# Designing a helical minibinder against a NosL family protein

A glycine sat in the middle of the site, within a helix, offering a surface with no side chain to fit around. It belonged to the target, a NosL family protein from Sulfurimonas. All structures and binding outcomes described here came from computation rather than measurement.

Target sequence: MGKIFVALLVFSSLVFSHEINFDRNSTGMVRHLKVYKNPSWVSEIILADGKRVLFSSPKGMFEFYFHPAGWYSLFHLKSESDFKTIYVTDFKTLKAINAKGAFYVYGSDITSPGGDDLVPFNSYKDATEFSKKHHGSRVLGFKEVNYGLIKLLNGAI

Starting binder, 67 residues: MTAGEELLDFLEFALDIVDRLIKILARRIRAGELSERQQREEIQELKDIMEETRREMSDYVDEYLAQ

A model of the two together, with the target as the first chain:
Amino acid sequence: MGKIFVALLVFSSLVFSHEINFDRNSTGMVRHLKVYKNPSWVSEIILADGKRVLFSSPKGMFEFYFHPAGWYSLFHLKSESDFKTIYVTDFKTLKAINAKGAFYVYGSDITSPGGDDLVPFNSYKDATEFSKKHHGSRVLGFKEVNYGLIKLLNGAI
Amino acid sequence: MTAGEELLDFLEFALDIVDRLIKILARRIRAGELSERQQREEIQELKDIMEETRREMSDYVDEYLAQ
Repeated sequence: MGKIFVALLVFSSLVFSHEINFDRNSTGMVRHLKVYKNPSWVSEIILADGKRVLFSSPKGMFEFYFHPAGWYSLFHLKSESDFKTIYVTDFKTLKAINAKGAFYVYGSDITSPGGDDLVPFNSYKDATEFSKKHHGSRVLGFKEVNYGLIKLLNGAI
Repeated sequence: MTAGEELLDFLEFALDIVDRLIKILARRIRAGELSERQQREEIQELKDIMEETRREMSDYVDEYLAQ
């Protein structure tokens, strides 16, 4: 009596999450910046063929995401259906999160290695708190981020 | 906000992006900052952005109406 299983408690505390793997030589695809210098900004696209594409920030990831045909010569991309999974780094916890479920602060006073950018969070609550603190203009879901916004973030035209 | 108010707020945001891009391009053209070739390239890209924005807005409206 008494050697009966703590196994349920130990089992319930096991959590597995994705990690964005990179080293000191890893560079972002769009900006060719070393990602290890600013790990809180790192983003990743896993392609349907299993290739991993790294980005130094969410803006670079979205630039790639919106122009798959522009990457045909390197990756044979034609459309968004060629993307298996997209990851961004939660700015609060520094853990990788699914980009399609993340919340993005636009227009804050925080800049990435690429300049003006989107700050990703795992929850709407965290994004809203950051936005208030850092004078953000808007909290966006993934589907609300479009190419026109990315062009504005780049200061184009 | 209600779901309808959220939809209309998003539509206004999407149109504001396009409006700001048009105004920036117009300013650069008036200032002589672009060659003829560069001007044509930027107008083509703006057209592509406007077409994508229309489609996205239509998709969001369709999602709302399907509820």

The binder's first helix lay across that glycine, Gly148, and neighbouring target residues Leu149 and Leu152. Its second helix met target Lys143, Tyr147 and Lys151. Each candidate was made by editing the current lead, initially the starting binder, and was compared with it.

## Candidate 1: Arg28Tyr

Binder Arg28, in the first helix, rested against target Ile157. When Arg28Tyr was introduced, predicted binding declined sharply. No reliable pose emerged, and the edit was dropped. A rigid ring may have suited the target's chain end less well than a flexible, charged side chain.

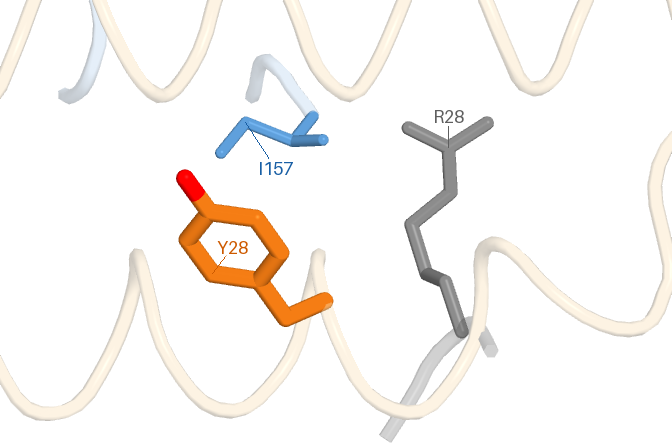
Arg28Tyr overlaid on the earlier pose near Ile157, with the old side chain gray, the new one orange and target residues blue. Here and below, any dashes link polar atoms that lie close in one sampled model; the text follows the consensus of the predictions, so the two can differ.

## Candidate 2: Phe13Lys

Binder Phe13, in the first helix, packed against target Tyr106, Arg138 and Leu140. With Phe13Lys, expected affinity fell steeply, and the edit was discarded. The binder could not be placed confidently, probably because a largely nonpolar patch had lost its aromatic partner.

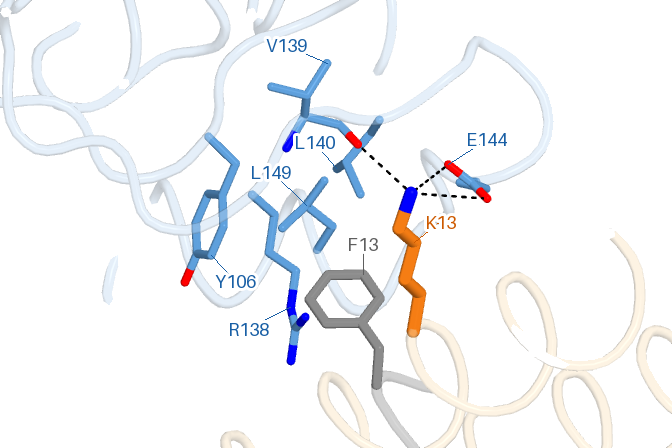
Phe13Lys beside target Tyr106, Arg138 and Leu140.

## Candidate 3: Tyr60Asp

Binder Tyr60, in the second helix, leaned on target Lys143. The Tyr60Asp variant was predicted to engage the target more strongly and became the current lead. Asp60 made no lasting contact, and binder Asp9 lost its backbone hydrogen bond to target Arg138. The contacts did not explain the gain.

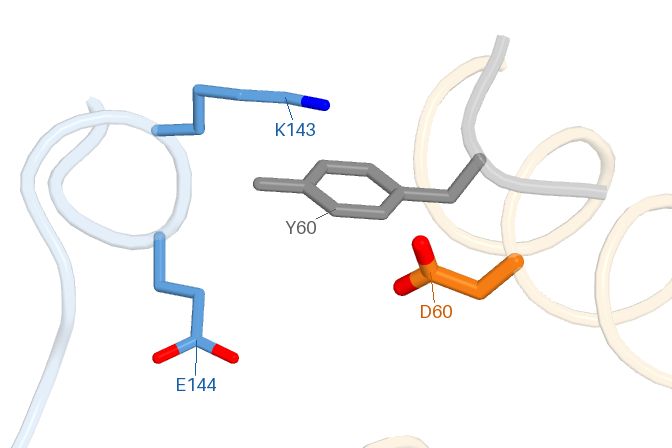
Tyr60Asp near target Lys143 and Glu144.

## Candidate 4: Ala14Tyr

Binder Ala14, in the first helix, had no stable target contact. The binder with Ala14Tyr was a stronger predicted hit and took over as the current lead. Tyr14 hydrogen-bonded to the backbone of target Glu144, while binder Phe10, Phe13 and Glu56 gained packing on target Leu140, Leu149 and Asn146, respectively. The larger side chain probably bridged a gap and helped its neighbours settle.

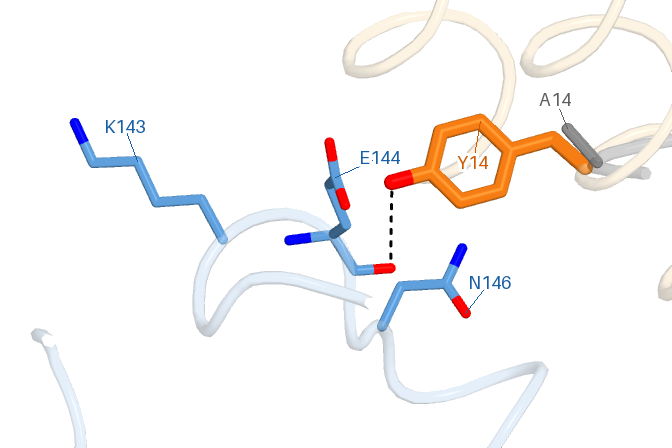
Ala14Tyr near target Lys143, Glu144 and Asn146.

## Candidate 5: Glu42Asp

Binder Glu42, in the second helix, formed a salt bridge with target Lys151. In comparison to the current lead, Glu42Asp showed essentially no change in computed affinity and was not adopted. The shorter acid lost the bridge and only grazed target Ile157. New first-helix contacts with target Gly155 and Ile157 may have offset this and some lost second-helix packing.

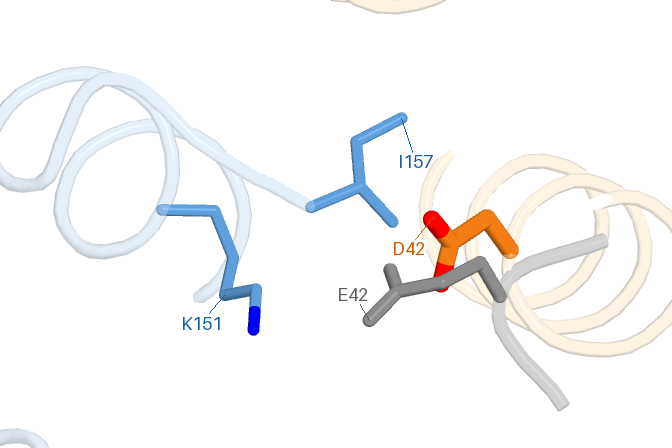
Glu42Asp near target Lys151 and Ile157.

## Candidate 6: Phe13Thr + Glu42Tyr

Binder Phe13 covered target Tyr106, Arg138, Leu140 and Leu149, while Glu42 paired with target Lys151. This form was predicted to perform far worse than the current lead and was rejected. It had no dependable pose. Threonine was plausibly too small to replace the ring, though the paired edits could not be separated.

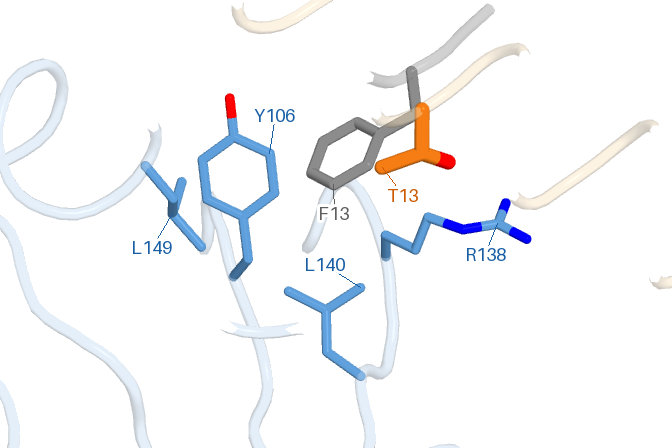
Phe13Thr beside target Tyr106, Arg138, Leu140 and Leu149.

## Candidate 7: Ile17Tyr + Glu45Trp

Binder Ile17, in the first helix, sat on target Gly148, Leu149 and Leu152. Glu45, in the second, hydrogen-bonded to target Tyr147 and formed a salt bridge with Lys151. When both edits were introduced, modelled binding declined drastically, and neither was kept. No convincing complex formed; either bulky ring could have crowded the target helix.

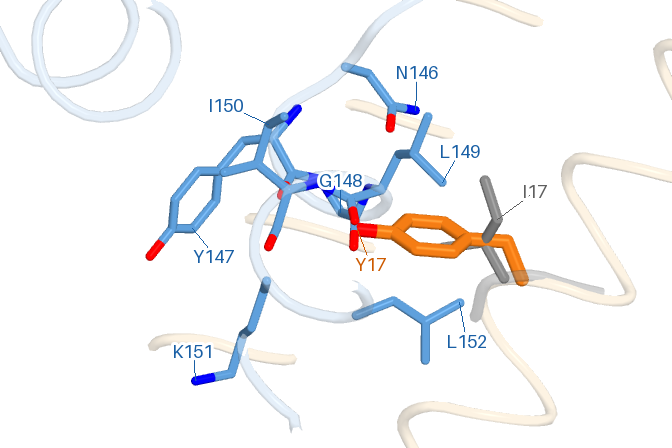
Ile17Tyr overlaid on the earlier pose near target Gly148, Leu149 and Leu152.

## Candidate 8: Thr2Ser + Asp59Glu

Neither binder Thr2, in a loop, nor Asp59, in the second helix, touched the target consistently. With both edits, expected affinity held roughly steady, and the current lead stayed. The new residues also made no lasting contact. Binder Tyr14 lost its hydrogen bond and Phe10 its packing on target Leu140, suggesting that neither interaction was essential.

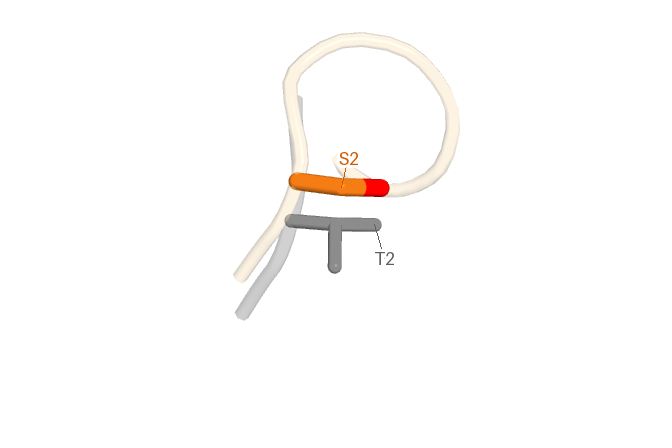
Thr2Ser, with no target residue close enough to draw.

## Candidate 9: Ile17His

Binder Ile17 lay against target Gly148 and the nearby leucines. The Ile17His variant was predicted to engage the target much less strongly and was set aside. Its pose was uncertain. A flat, polar ring probably fitted this close nonpolar contact poorly.

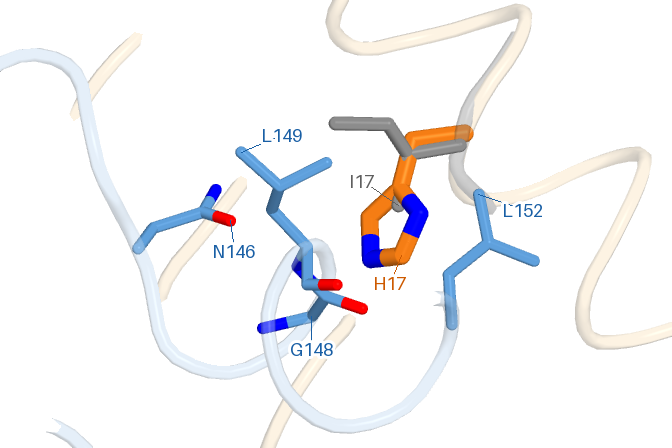
Ile17His overlaid on the earlier pose near target Gly148, Leu149 and Leu152.

## Candidate 10: Asp9Gln + Phe13Glu

In the first helix, binder Asp9 formed a salt bridge with target Arg138, beside the patch covered by Phe13. This binder was a far weaker predicted hit and went no further. It lacked a trustworthy pose. Losing the ring fitted the earlier results at position 13, but losing Asp9's charge may also have mattered.

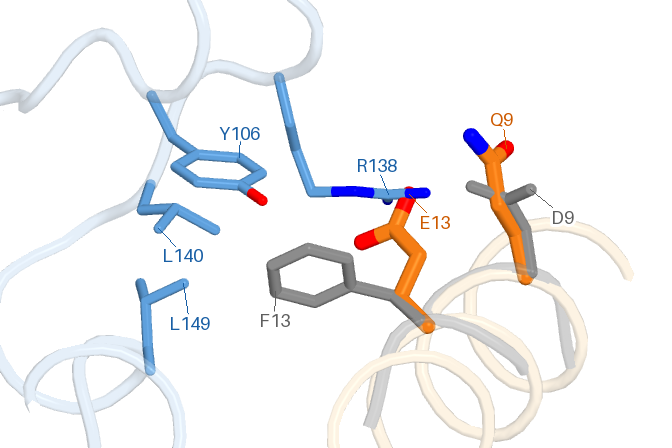
Asp9Gln + Phe13Glu overlaid on the earlier pose near target Tyr106, Arg138 and Leu140.

## Candidate 11: Glu42Asp + Ile43Leu

Binder Glu42 paired with target Lys151, while adjacent Ile43 had no regular target contact. In comparison to the current lead, this binder showed a gain in predicted affinity, and both edits were carried forward. Asp42 brushed target Ile157, and binder Glu45 lost its bridge to Lys151. Binder Ile24 and Arg28 gained contacts with target Gly155, and Arg28 also with Ala156. Since Glu42Asp alone had been neutral, Leu43 apparently made the difference. It stayed off the target, so it may have adjusted how the binder's helices packed.

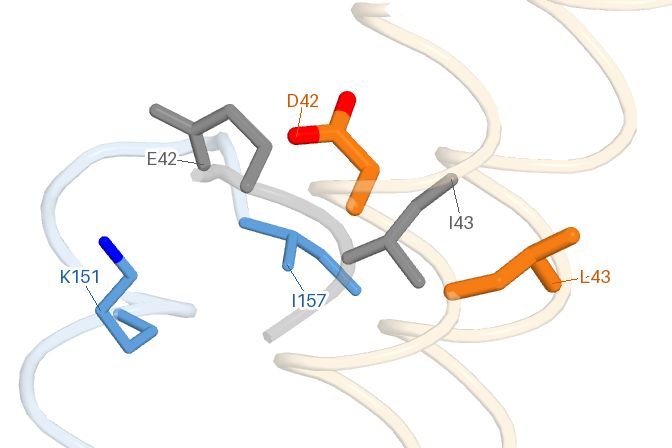
Glu42Asp + Ile43Leu near target Lys151 and Ile157.

## Candidate 12: Asp9Asn + Tyr14Ala

Binder Asp9 paired with target Arg138, while Tyr14 bonded to the backbone of target Glu144 and packed on Asn146. This form performed far worse in the prediction and was not retained. Asn9 made a hydrogen bond in place of the salt bridge, and Ala14 lost contact. The result agreed with tyrosine's earlier benefit, although both edits may have contributed.

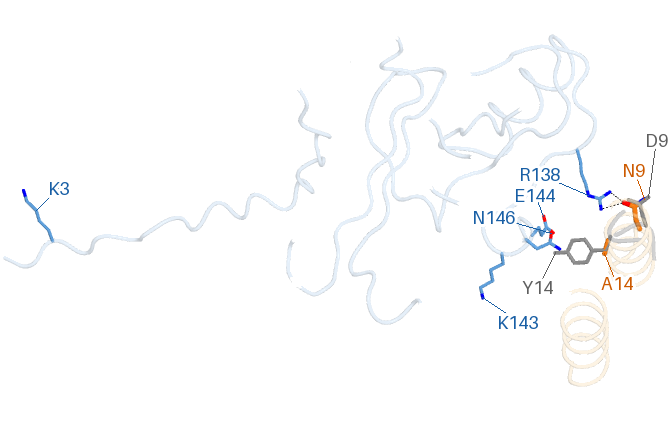
Asp9Asn + Tyr14Ala near target Arg138, Glu144 and Asn146.

## Candidate 13: Leu25Trp + Thr53Gln

Binder Leu25, in the first helix, skimmed target Ile157, and Thr53, in the second, skimmed target Asn146. When these edits were introduced, computed binding declined steeply, and both were dropped. Trp25 made no stable contact, while Gln53 hydrogen-bonded to Asn146. Binder Glu45 and Ile49 regained contacts, but Tyr14 lost its hold and Ile17 left target Leu152. Either larger side chain may have displaced the first helix.

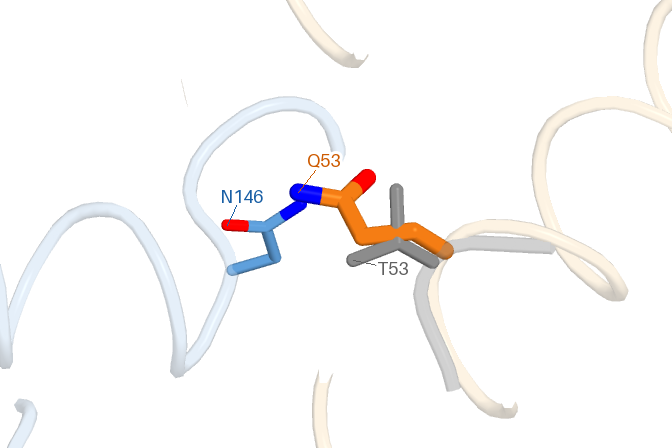
Thr53Gln beside target Asn146.

## Candidate 14: Asp59Glu

Binder Asp59 had no persistent target contact. With Asp59Glu alone, expected affinity held about level, leaving the current lead in place. Glu59 also stayed clear of the target, so its extra length probably mattered little.

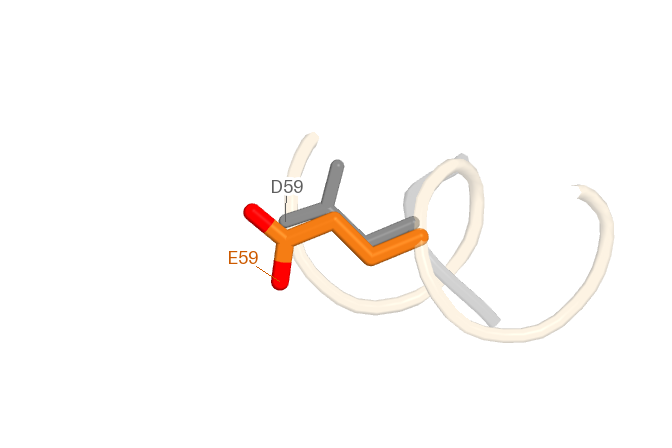
Asp59Glu, with no target residue within drawing range.

## Candidate 15: Asp60Tyr + Asp62Glu

Binder Asp60 and Asp62, late in the second helix, both lacked steady target contacts. This variant was predicted to engage the target more strongly and became the current lead. The restored Tyr60 hydrogen-bonded to the backbone of target Lys143, while Glu62 made no lasting contact. Removing this tyrosine had helped earlier, so its value may have depended on the intervening edits. Alternatively, Glu62 may have helped, since glutamate favors helices more than aspartate does.

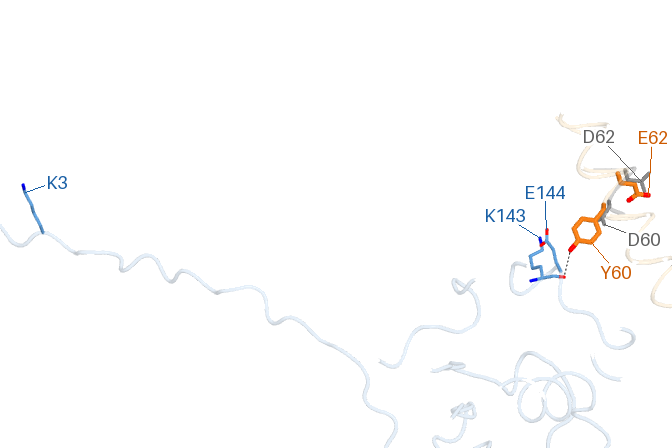
Asp60Tyr + Asp62Glu near target Lys143 and Glu144.

## Candidate 16: Ile17Phe

Binder Ile17 still packed on target Gly148, Leu149 and Leu152. The binder with Ile17Phe was a much weaker predicted hit and was discarded. No reliable pose was found. Phenylalanine is nonpolar, so ring size and shape offered a better common explanation than polarity for the losses at this position.

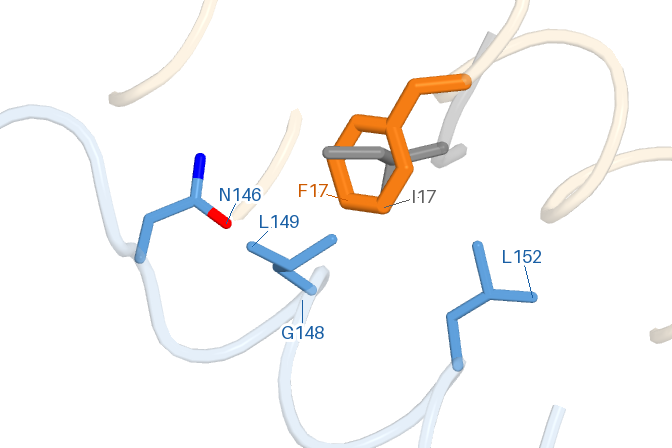
Ile17Phe overlaid on the earlier pose near target Gly148, Leu149 and Leu152.

## Candidate 17: Ile24Met

Binder Ile24, in the first helix, rested on target Gly155. In comparison to the current lead, Ile24Met showed no appreciable change in modelled affinity and was not adopted. Met24 reached target Ala156 as well, suggesting that this loop accommodated either nonpolar side chain.

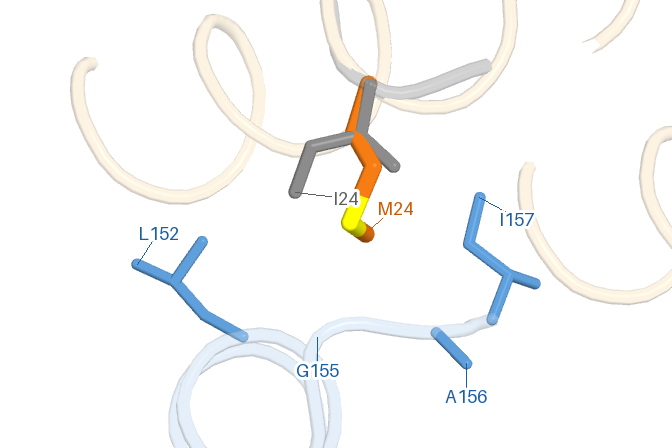
Ile24Met near target Gly155 and Ala156.

## The best design

Candidate 15 was the best overall, with a confidently modelled interface and far better predicted binding than the start. It carried Ala14Tyr + Glu42Asp + Ile43Leu + Asp62Glu, with Tyr60 restored.

Final binder: MTAGEELLDFLEFYLDIVDRLIKILARRIRAGELSERQQREDLQELKDIMEETRREMSDYVEEYLAQ

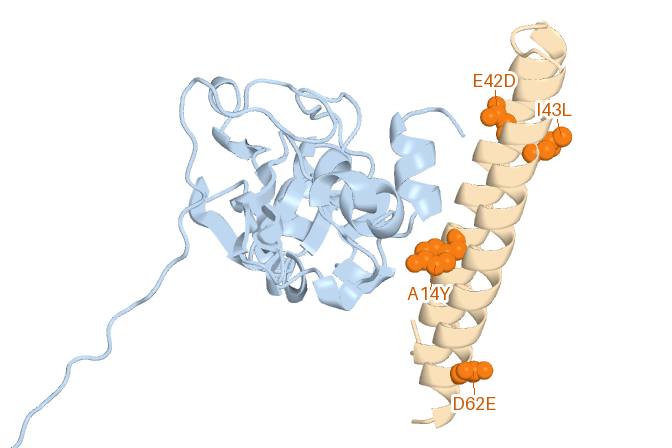
The final complex, with the target pale blue, the binder pale orange and side chains that differ from the start as orange spheres.

## What this target wants from a binder

The predictions favored a nonpolar core on the binder's first helix: aromatic Phe13 over target Tyr106, Arg138, Leu140 and Leu149, and compact, branched Ile17 over Gly148 and its neighbouring leucines. Binder Leu21 extended this core but was never varied.

Around it, they favored Tyr14 reaching target Glu144 and Asn146, and flexible Arg28 by the target's chain end. Acidic Asp9 opposite target Arg138 and Glu45 against target Tyr147 were retained, though neither was edited alone. On the second helix, the favored pairs were Asp42 with Leu43 and Tyr60 with Glu62. Salt bridges to target Lys151 appeared dispensable, and binder positions 2, 24 and 59 tolerated conservative edits.

The predictions argued against small or charged residues at binder position 13, rings at 17, tyrosine at 28, and enlarging 25 and 53 together.